# Antibody variants against a type VI secretion system domain-containing protein

The target is a type VI secretion system domain-containing protein from Gammaproteobacteria.

Target sequence: QRQADLAAEAAACCAEQGLGAALSLLDERIRRLKEPRERFCAELVLADLLAEEGMKALAAQHYQHLWQESERLGLMQWEPGMVSRLERLGASRRK

Starting antibody Fv, with heavy (HC) and light (LC) chains each numbered sequentially: VH: QVQLVQSGAEVKKPGSSVKVSCKASGGSIGQGATSWVRQAPGQGLEWMGSINLGFGELNYAQKFQGRVTITADESTSTAYMELSSLRSEDTAVYYCARASLKVIVHWGQGTLVTVSS VL: DIQMTQSPSSVSASVGDRVTITCRASQGVETGLNWYQQKPGKAPKLLIYAASKLQSGVPSRFSGSGSGTDFTLTISSLQPEDFATYYCQQNYDLYTFGQGTKVEIK

Structure prediction before any mutation:
Amino acid sequence: QRQADLAAEAAACCAEQGLGAALSLLDERIRRLKEPRERFCAELVLADLLAEEGMKALAAQHYQHLWQESERLGLMQWEPGMVSRLERLGASRRK
Amino acid sequence: QVQLVQSGAEVKKPGSSVKVSCKASGGSIGQGATSWVRQAPGQGLEWMGSINLGFGELNYAQKFQGRVTITADESTSTAYMELSSLRSEDTAVYYCARASLKVIVHWGQGTLVTVSS
Amino acid sequence: DIQMTQSPSSVSASVGDRVTITCRASQGVETGLNWYQQKPGKAPKLLIYAASKLQSGVPSRFSGSGSGTDFTLTISSLQPEDFATYYCQQNYDLYTFGQGTKVEIK
Repeated sequence: QRQADLAAEAAACCAEQGLGAALSLLDERIRRLKEPRERFCAELVLADLLAEEGMKALAAQHYQHLWQESERLGLMQWEPGMVSRLERLGASRRK
Repeated sequence: QVQLVQSGAEVKKPGSSVKVSCKASGGSIGQGATSWVRQAPGQGLEWMGSINLGFGELNYAQKFQGRVTITADESTSTAYMELSSLRSEDTAVYYCARASLKVIVHWGQGTLVTVSS
Repeated sequence: DIQMTQSPSSVSASVGDRVTITCRASQGVETGLNWYQQKPGKAPKLLIYAASKLQSGVPSRFSGSGSGTDFTLTISSLQPEDFATYYCQQNYDLYTFGQGTKVEIK
């Protein structure tokens, strides 16, 4: 739910003020988050925005990092759908 | 800054098909998240489907499954919606709309499709 | 599909009135609920996203509340430019619009 709300906020910012503003908003939010799962979800929003806006190489770097974090945080048992999506999206990192 | 420009109005006979285009220009090139929404005269908004090339996703509303085909050409920043087996009830304004992370903000000007004998 | 039901279907109101429009989802959508304004002959315009967040450039007399299945759009003091049709729309599972609420001058 918080991830979806942050995604909506970033999307609205991007549409009105552009990608740079949306990334700055997300970076500020991520910097202030202390809980590891919250930081994970916020970074995922950032990666998804980058991918949708066509910044595929940069998005892939974030997805690779998030995949590694999902293992460290043990997210497969709690968020299997999210982890499966990261695995699929991270497959492009091999190229 | 994104501008969505749709193809012009069309008059069609029942049983035929229509293909409406939606070209994105200005600002960033948002190729991956285009929805199609229609509105019959005096009626409400009705989501038809969406294509998101960034995530490889293509979804249709159940009502239109089998009659609607949504495609996109990334090289021209253009999305298309084709509706087949037209009936008079398909007379409507057809909008394309750009979504970012599932939030629809930018809309095209609309394309009137009239289906009559 | 998640169905969205708005009430009322229309509201007859005067400038300065408080107008409240409700939207009910057939199943929980968390805060994945948006509000749009549409004037005749124009494309819809986003007012509220994530149930309660005001889109940039939208006057503060518009507010949204709710989560789960029950949502409200409020116009605190109706202005002449607010006579329009309002739609809720869930984006939790694909997309579904409510049937609309027309706000008319009394």

All structures and binding outcomes here are computed, and none has been measured.

## LC Tyr49Trp

LC Tyr49, a framework residue, lies against the target's helical Ala8, Glu9 and Ala12. What does tryptophan do here?

The variant is predicted to bind far worse, so tyrosine stays. No reliable pose emerges, perhaps because the larger ring cannot fit against the helix.

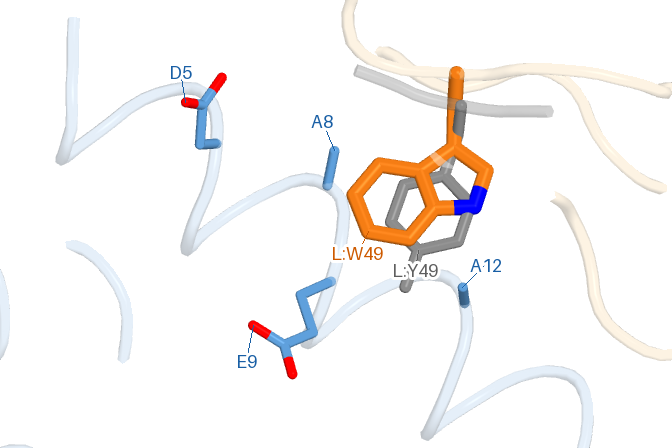
LC Tyr49Trp, with the old side chain gray, the new one orange and target Ala8, Glu9 and Ala12 blue. In every panel, a dashed line is a polar contact in that particular model; a bond that most other predictions lack is treated as absent in the text.

## HC Ser100Arg

In CDR-H3, HC Ser100 touches target Ala11. How does a long, positively charged arginine compare?

Predicted binding is about the same, and serine remains. Arginine adds contact with target Cys14 and a salt bridge to Glu53, but the cost of drawing charges out of water may offset them.

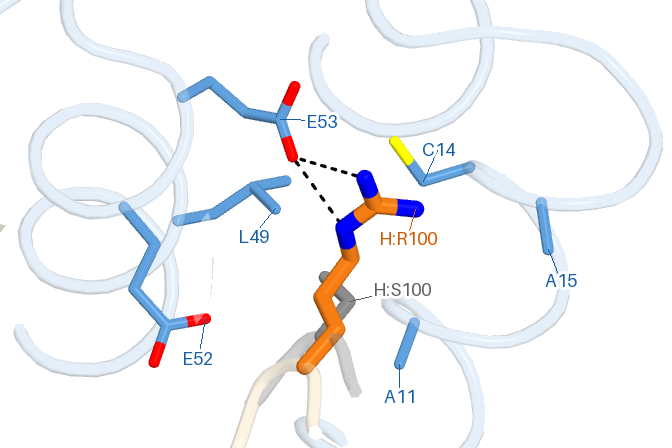
HC Ser100Arg beside target Ala11, Cys14 and Glu53.

## HC Ser100Tyr

What if the same serine, next to target Ala11, becomes tyrosine?

The predicted effect is strongly positive, making this the working design. Tyrosine spans target Ala11, Cys14, Ala15 and Glu53, probably burying a largely nonpolar patch that serine leaves open.

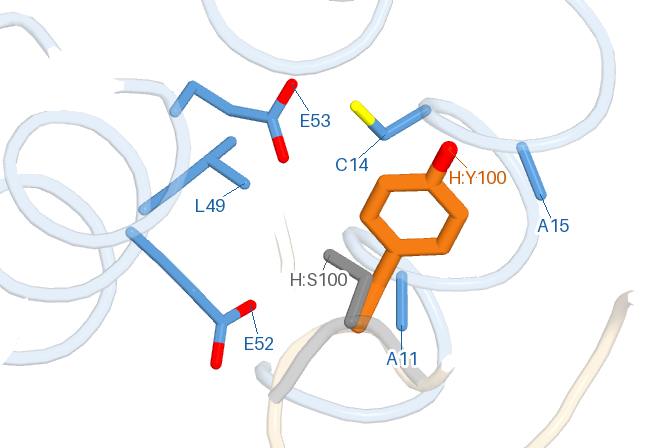
HC Ser100Tyr with target Ala11, Cys14, Ala15 and Glu53.

## HC Asn52Ser

HC Asn52 in CDR-H2 hydrogen-bonds to target Glu52. What follows from shortening it to serine?

The predicted effect is neutral, and asparagine is retained. Serine only grazes target Glu52, HC Phe55 loses its contacts with target Arg88 and Leu89, and HC Glu57 loses its salt bridge to that arginine. The contacts do not explain why this costs so little.

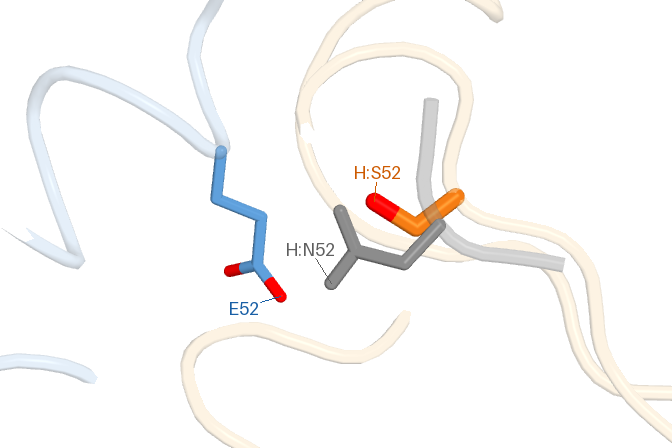
HC Asn52Ser near target Glu52.

## HC Phe55Leu

HC Phe55 in CDR-H2 rests on target Asp48, Ala51, Glu52 and Leu89, while its backbone hydrogen-bonds to Arg88. How does leucine fare?

This variant is predicted to bind better and is carried forward. Leucine keeps all those contacts except target Ala51. A smaller, nonaromatic side chain may settle more easily between the helices.

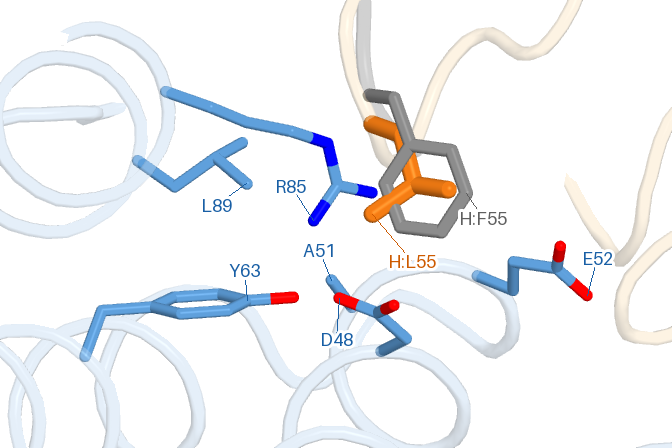
HC Phe55Leu among target Asp48, Ala51, Glu52 and Leu89.

## LC Ser56His

LC Ser56 in CDR-L2 meets target Glu16. Does histidine make a difference?

Predicted binding hardly moves, so serine stays. Histidine adds a hydrogen bond to the same glutamate, which may simply replace one with water.

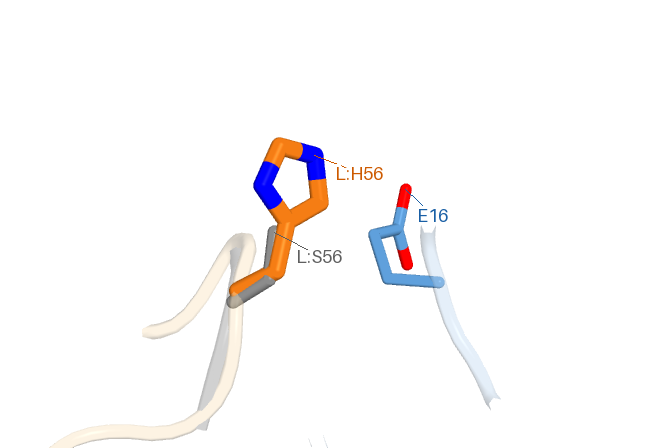
LC Ser56His beside target Glu16.

## HC His106Leu

In the working design, HC His106 of CDR-H3 only brushes target Ala15. What happens with leucine?

The variant is predicted to bind about equally well and is set aside. Leucine finds no lasting contact with the target, suggesting a peripheral position.

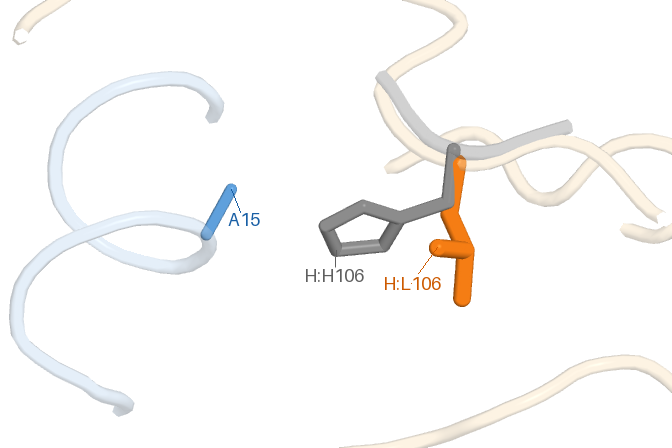
HC His106Leu near target Ala15.

## HC Leu101Pro

HC Leu101 in CDR-H3 nestles against target Ala7, Asp48 and Leu49, and its backbone hydrogen-bonds to Glu52. What is the effect of proline?

The predicted effect is strongly negative, and leucine is kept. The complex has no dependable pose. Proline lacks an amide hydrogen and restricts the backbone, so it may disrupt both the hydrogen bond and the loop's shape.

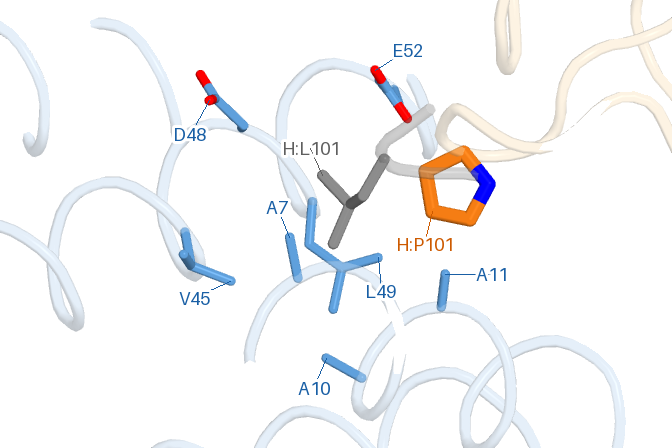
HC Leu101Pro with target Ala7, Asp48, Leu49 and Glu52.

## HC Tyr100Ala

HC Tyr100 now covers target Ala11, Cys14 and Ala15. How does alanine compare?

It is predicted to bind far worse, so tyrosine remains. Alanine reaches only target Ala11, and its methyl group probably buries too little surface.

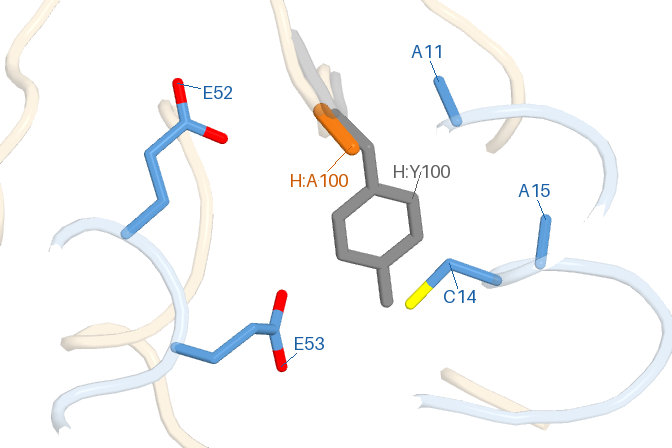
HC Tyr100Ala beside target Ala11, Cys14 and Ala15.

## HC Tyr100Val

And if valine replaces that tyrosine over target Ala11, Cys14 and Ala15?

Predicted binding is essentially unchanged, and the working design keeps tyrosine. Like alanine, valine touches only target Ala11, so reach alone cannot explain the outcomes here. Its greater nonpolar bulk may suffice, or a new salt bridge from HC Arg98 to target Glu53 may compensate.

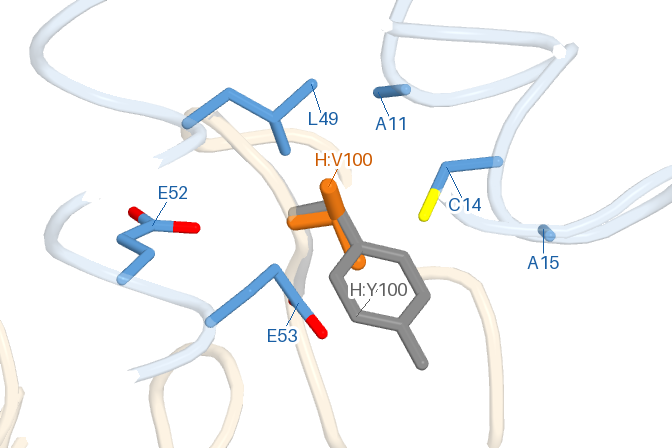
HC Tyr100Val with target Ala11, Cys14, Ala15 and Glu53.

## HC Asn52Ser alongside HC Leu55

With HC Leu55 in place, HC Asn52 both leans on and hydrogen-bonds to target Glu52. What does serine do in this setting?

Again the predicted effect is neutral, and asparagine stays. Serine makes only faint contact with the glutamate, suggesting that the hydrogen bond is dispensable.

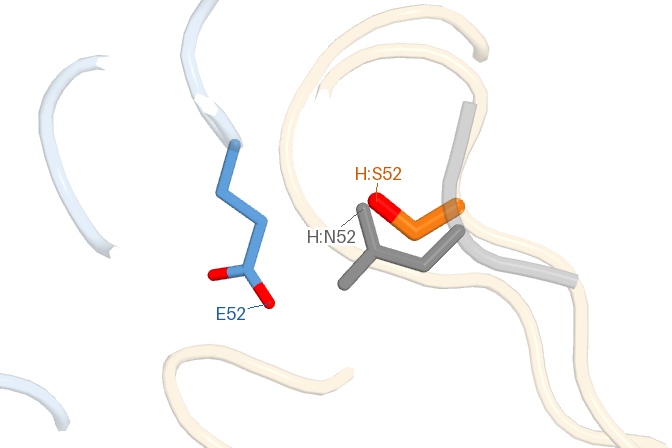
HC Asn52Ser next to target Glu52.

## HC Gln31Asn/Leu53Trp

HC Gln31 in CDR-H1 contacts target Glu53, while HC Leu53 in CDR-H2 skims target Lys56. What comes of shortening the first to asparagine and enlarging the second to tryptophan?

The pair leaves predicted binding much as it was and is not adopted. Asparagine grazes target Glu52, Glu53 and Gly54, and tryptophan still only skims Lys56. HC Arg98 gains a salt bridge to target Glu53, so small gains and losses may cancel.

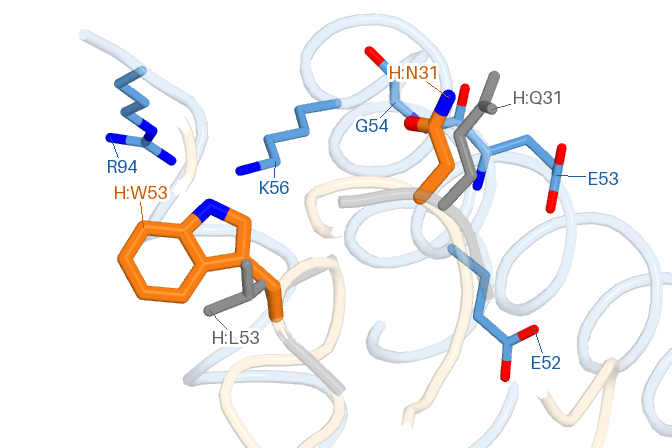
HC Gln31Asn/Leu53Trp near target Glu52, Glu53, Gly54 and Lys56.

## HC Gly56Glu/Val103Leu

HC Gly56 in CDR-H2 scarcely reaches target Arg88, and HC Val103 in CDR-H3 sits on target Ala8 and Ala11. How do glutamate and leucine, respectively, perform?

Together they are predicted to bind better, and both enter the working design. Glutamate forms salt bridges with target Lys56 and Arg88, while leucine lies over Ala11 and Ala12. LC Lys53 also gains contact with target Asp5, and HC Leu55 loses target Leu89. Charge pairing or better nonpolar packing could be responsible, but this variant cannot separate them.

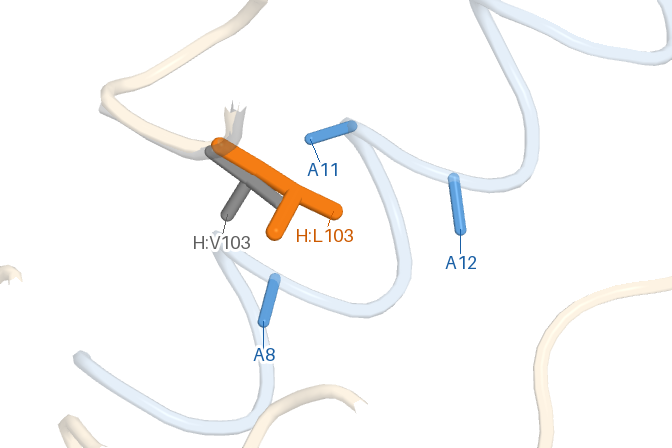
HC Val103Leu with target Ala8, Ala11 and Ala12.

## HC Glu56Phe

HC Glu56 pairs with target Lys56 and Arg88. What if it becomes an uncharged phenylalanine?

The predicted effect is negligible, and glutamate is retained. Phenylalanine trades the salt bridges for contact with target Lys95, HC Leu55 regains target Leu89, and LC Lys53 loses target Asp5. The bridges therefore appear either modest in value or replaceable by packing.

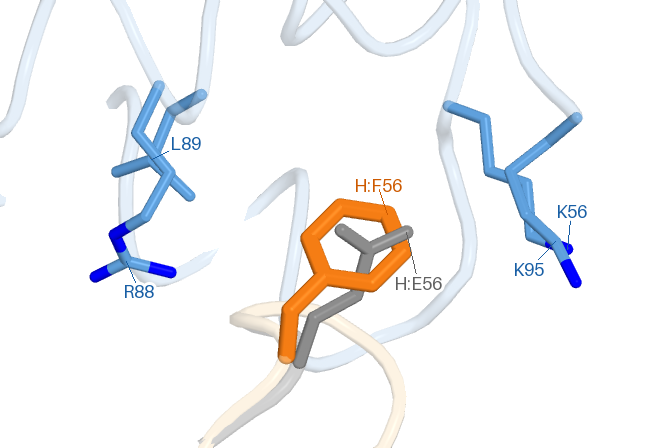
HC Glu56Phe among target Lys56, Arg88, Leu89 and Lys95.

## HC Gln31Lys

HC Gln31 lies against target Glu53. How does a positively charged lysine behave there?

Predicted binding stays level, so glutamine remains. Lysine touches the same glutamate without forming a salt bridge, which may be why its charge adds nothing evident.

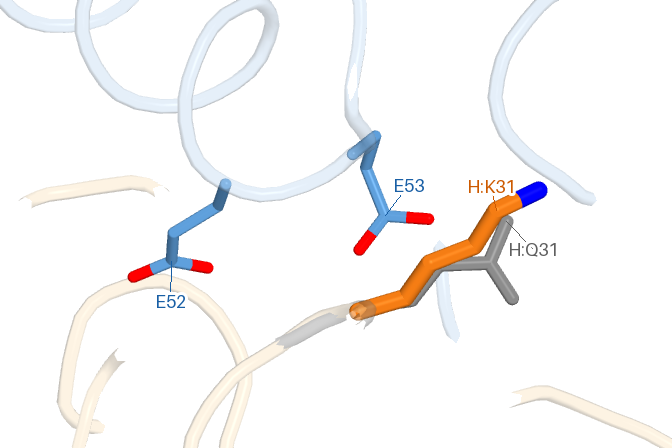
HC Gln31Lys beside target Glu52 and Glu53.

## HC Leu103Phe

HC Leu103 covers target Ala11 and Ala12. What does phenylalanine bring?

This variant is predicted to bind far worse, and leucine stays. The ring sits over target Ala7, Ala8 and Ala11. Hydrogen bonds vanish between the HC Gly32 backbone and target Glu53 and between LC Thr31 and target Asp5, while LC Tyr49 loses target Ala12. Losses across both chains suggest that the ring pushes the antibody out of position.

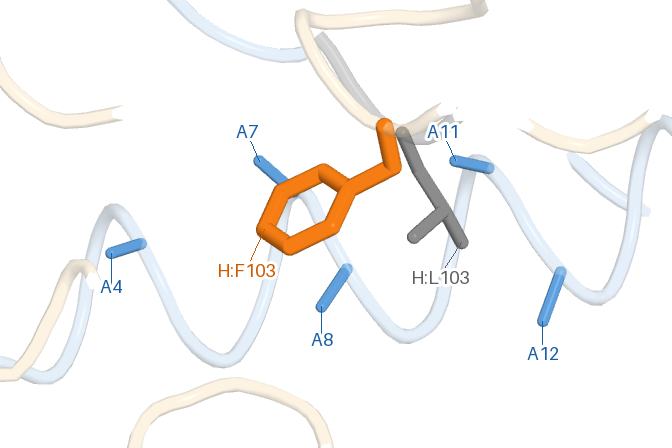
HC Leu103Phe with target Ala7, Ala8, Ala11 and Ala12.

## HC Tyr100Ala/Leu101Glu

HC Tyr100 contacts target Ala11, Cys14, Ala15 and Glu53. HC Leu101 meets target Ala7, Asp48 and Leu49, with a backbone hydrogen bond to Glu52. What happens when they become alanine and glutamate?

The predicted effect is strongly negative, and neither change is kept. The antibody adopts a different pose, with alanine on target Leu23 and Ser24. Glutamate touches target Leu23, Leu46 and Leu50, hydrogen-bonds to His62 and lies near the like-charged Asp27. Target Asp48 and Glu52 might repel it from the original site, but its share is unclear because the alanine change alone is already very unfavorable.

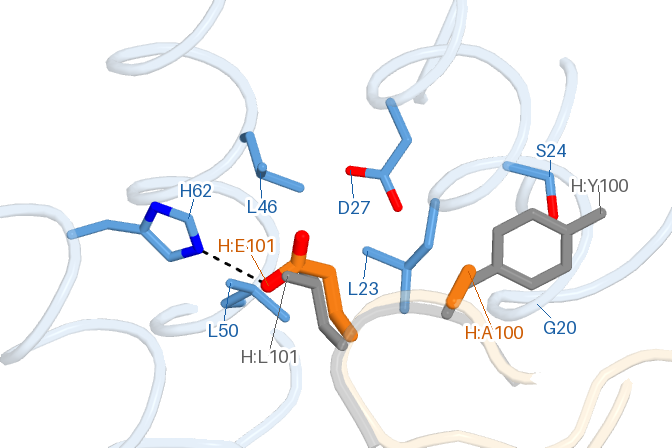
HC Tyr100Ala/Leu101Glu near target Leu23, Ser24, Asp27 and His62, with the old binder laid onto the new pose.

## The resulting design

The best design overall carries HC Phe55Leu/Gly56Glu/Ser100Tyr/Val103Leu with an unchanged LC, and it is predicted to bind far better than the start.

Its sequence: VH: QVQLVQSGAEVKKPGSSVKVSCKASGGSIGQGATSWVRQAPGQGLEWMGSINLGLEELNYAQKFQGRVTITADESTSTAYMELSSLRSEDTAVYYCARAYLKLIVHWGQGTLVTVSS VL: DIQMTQSPSSVSASVGDRVTITCRASQGVETGLNWYQQKPGKAPKLLIYAASKLQSGVPSRFSGSGSGTDFTLTISSLQPEDFATYYCQQNYDLYTFGQGTKVEIK

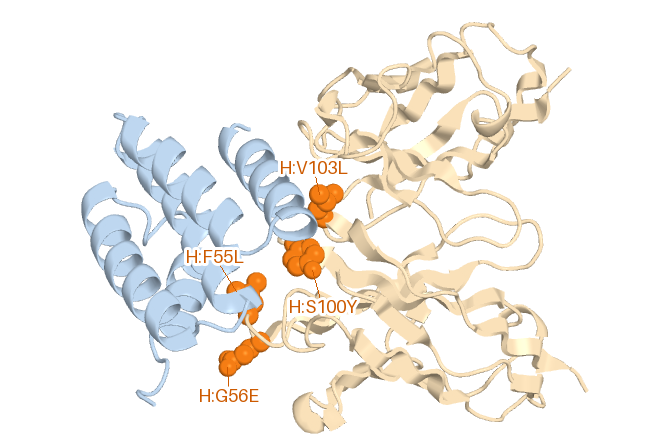
The whole final complex, with the target pale blue, the binder pale orange and side chains that differ from the start as orange spheres.

## What this target wants from a binder

The predictions favor well-sized hydrophobic side chains against the target's alanine-rich helix. At HC position 100, tyrosine or valine serves, whereas alanine falls far short and arginine is no better than serine. Leucine suits HC positions 101 and 103, and tyrosine suits LC position 49. Beside target Asp48 and Glu52, HC position 55 favors leucine over phenylalanine.

Several surrounding polar contacts look more forgiving. HC Glu56 complements target Lys56 and Arg88, although phenylalanine does about as well. The changes tried at HC positions 31, 52, 53 and 106 and LC position 56 make little predicted difference, and an extra hydrogen bond or salt bridge does not ensure a gain.

The predictions argue against oversized rings, namely tryptophan at LC position 49 and phenylalanine at HC position 103. They also disfavor proline at HC position 101 and replacing the hydrophobic HC Tyr100 and Leu101 with a small residue and an acidic one.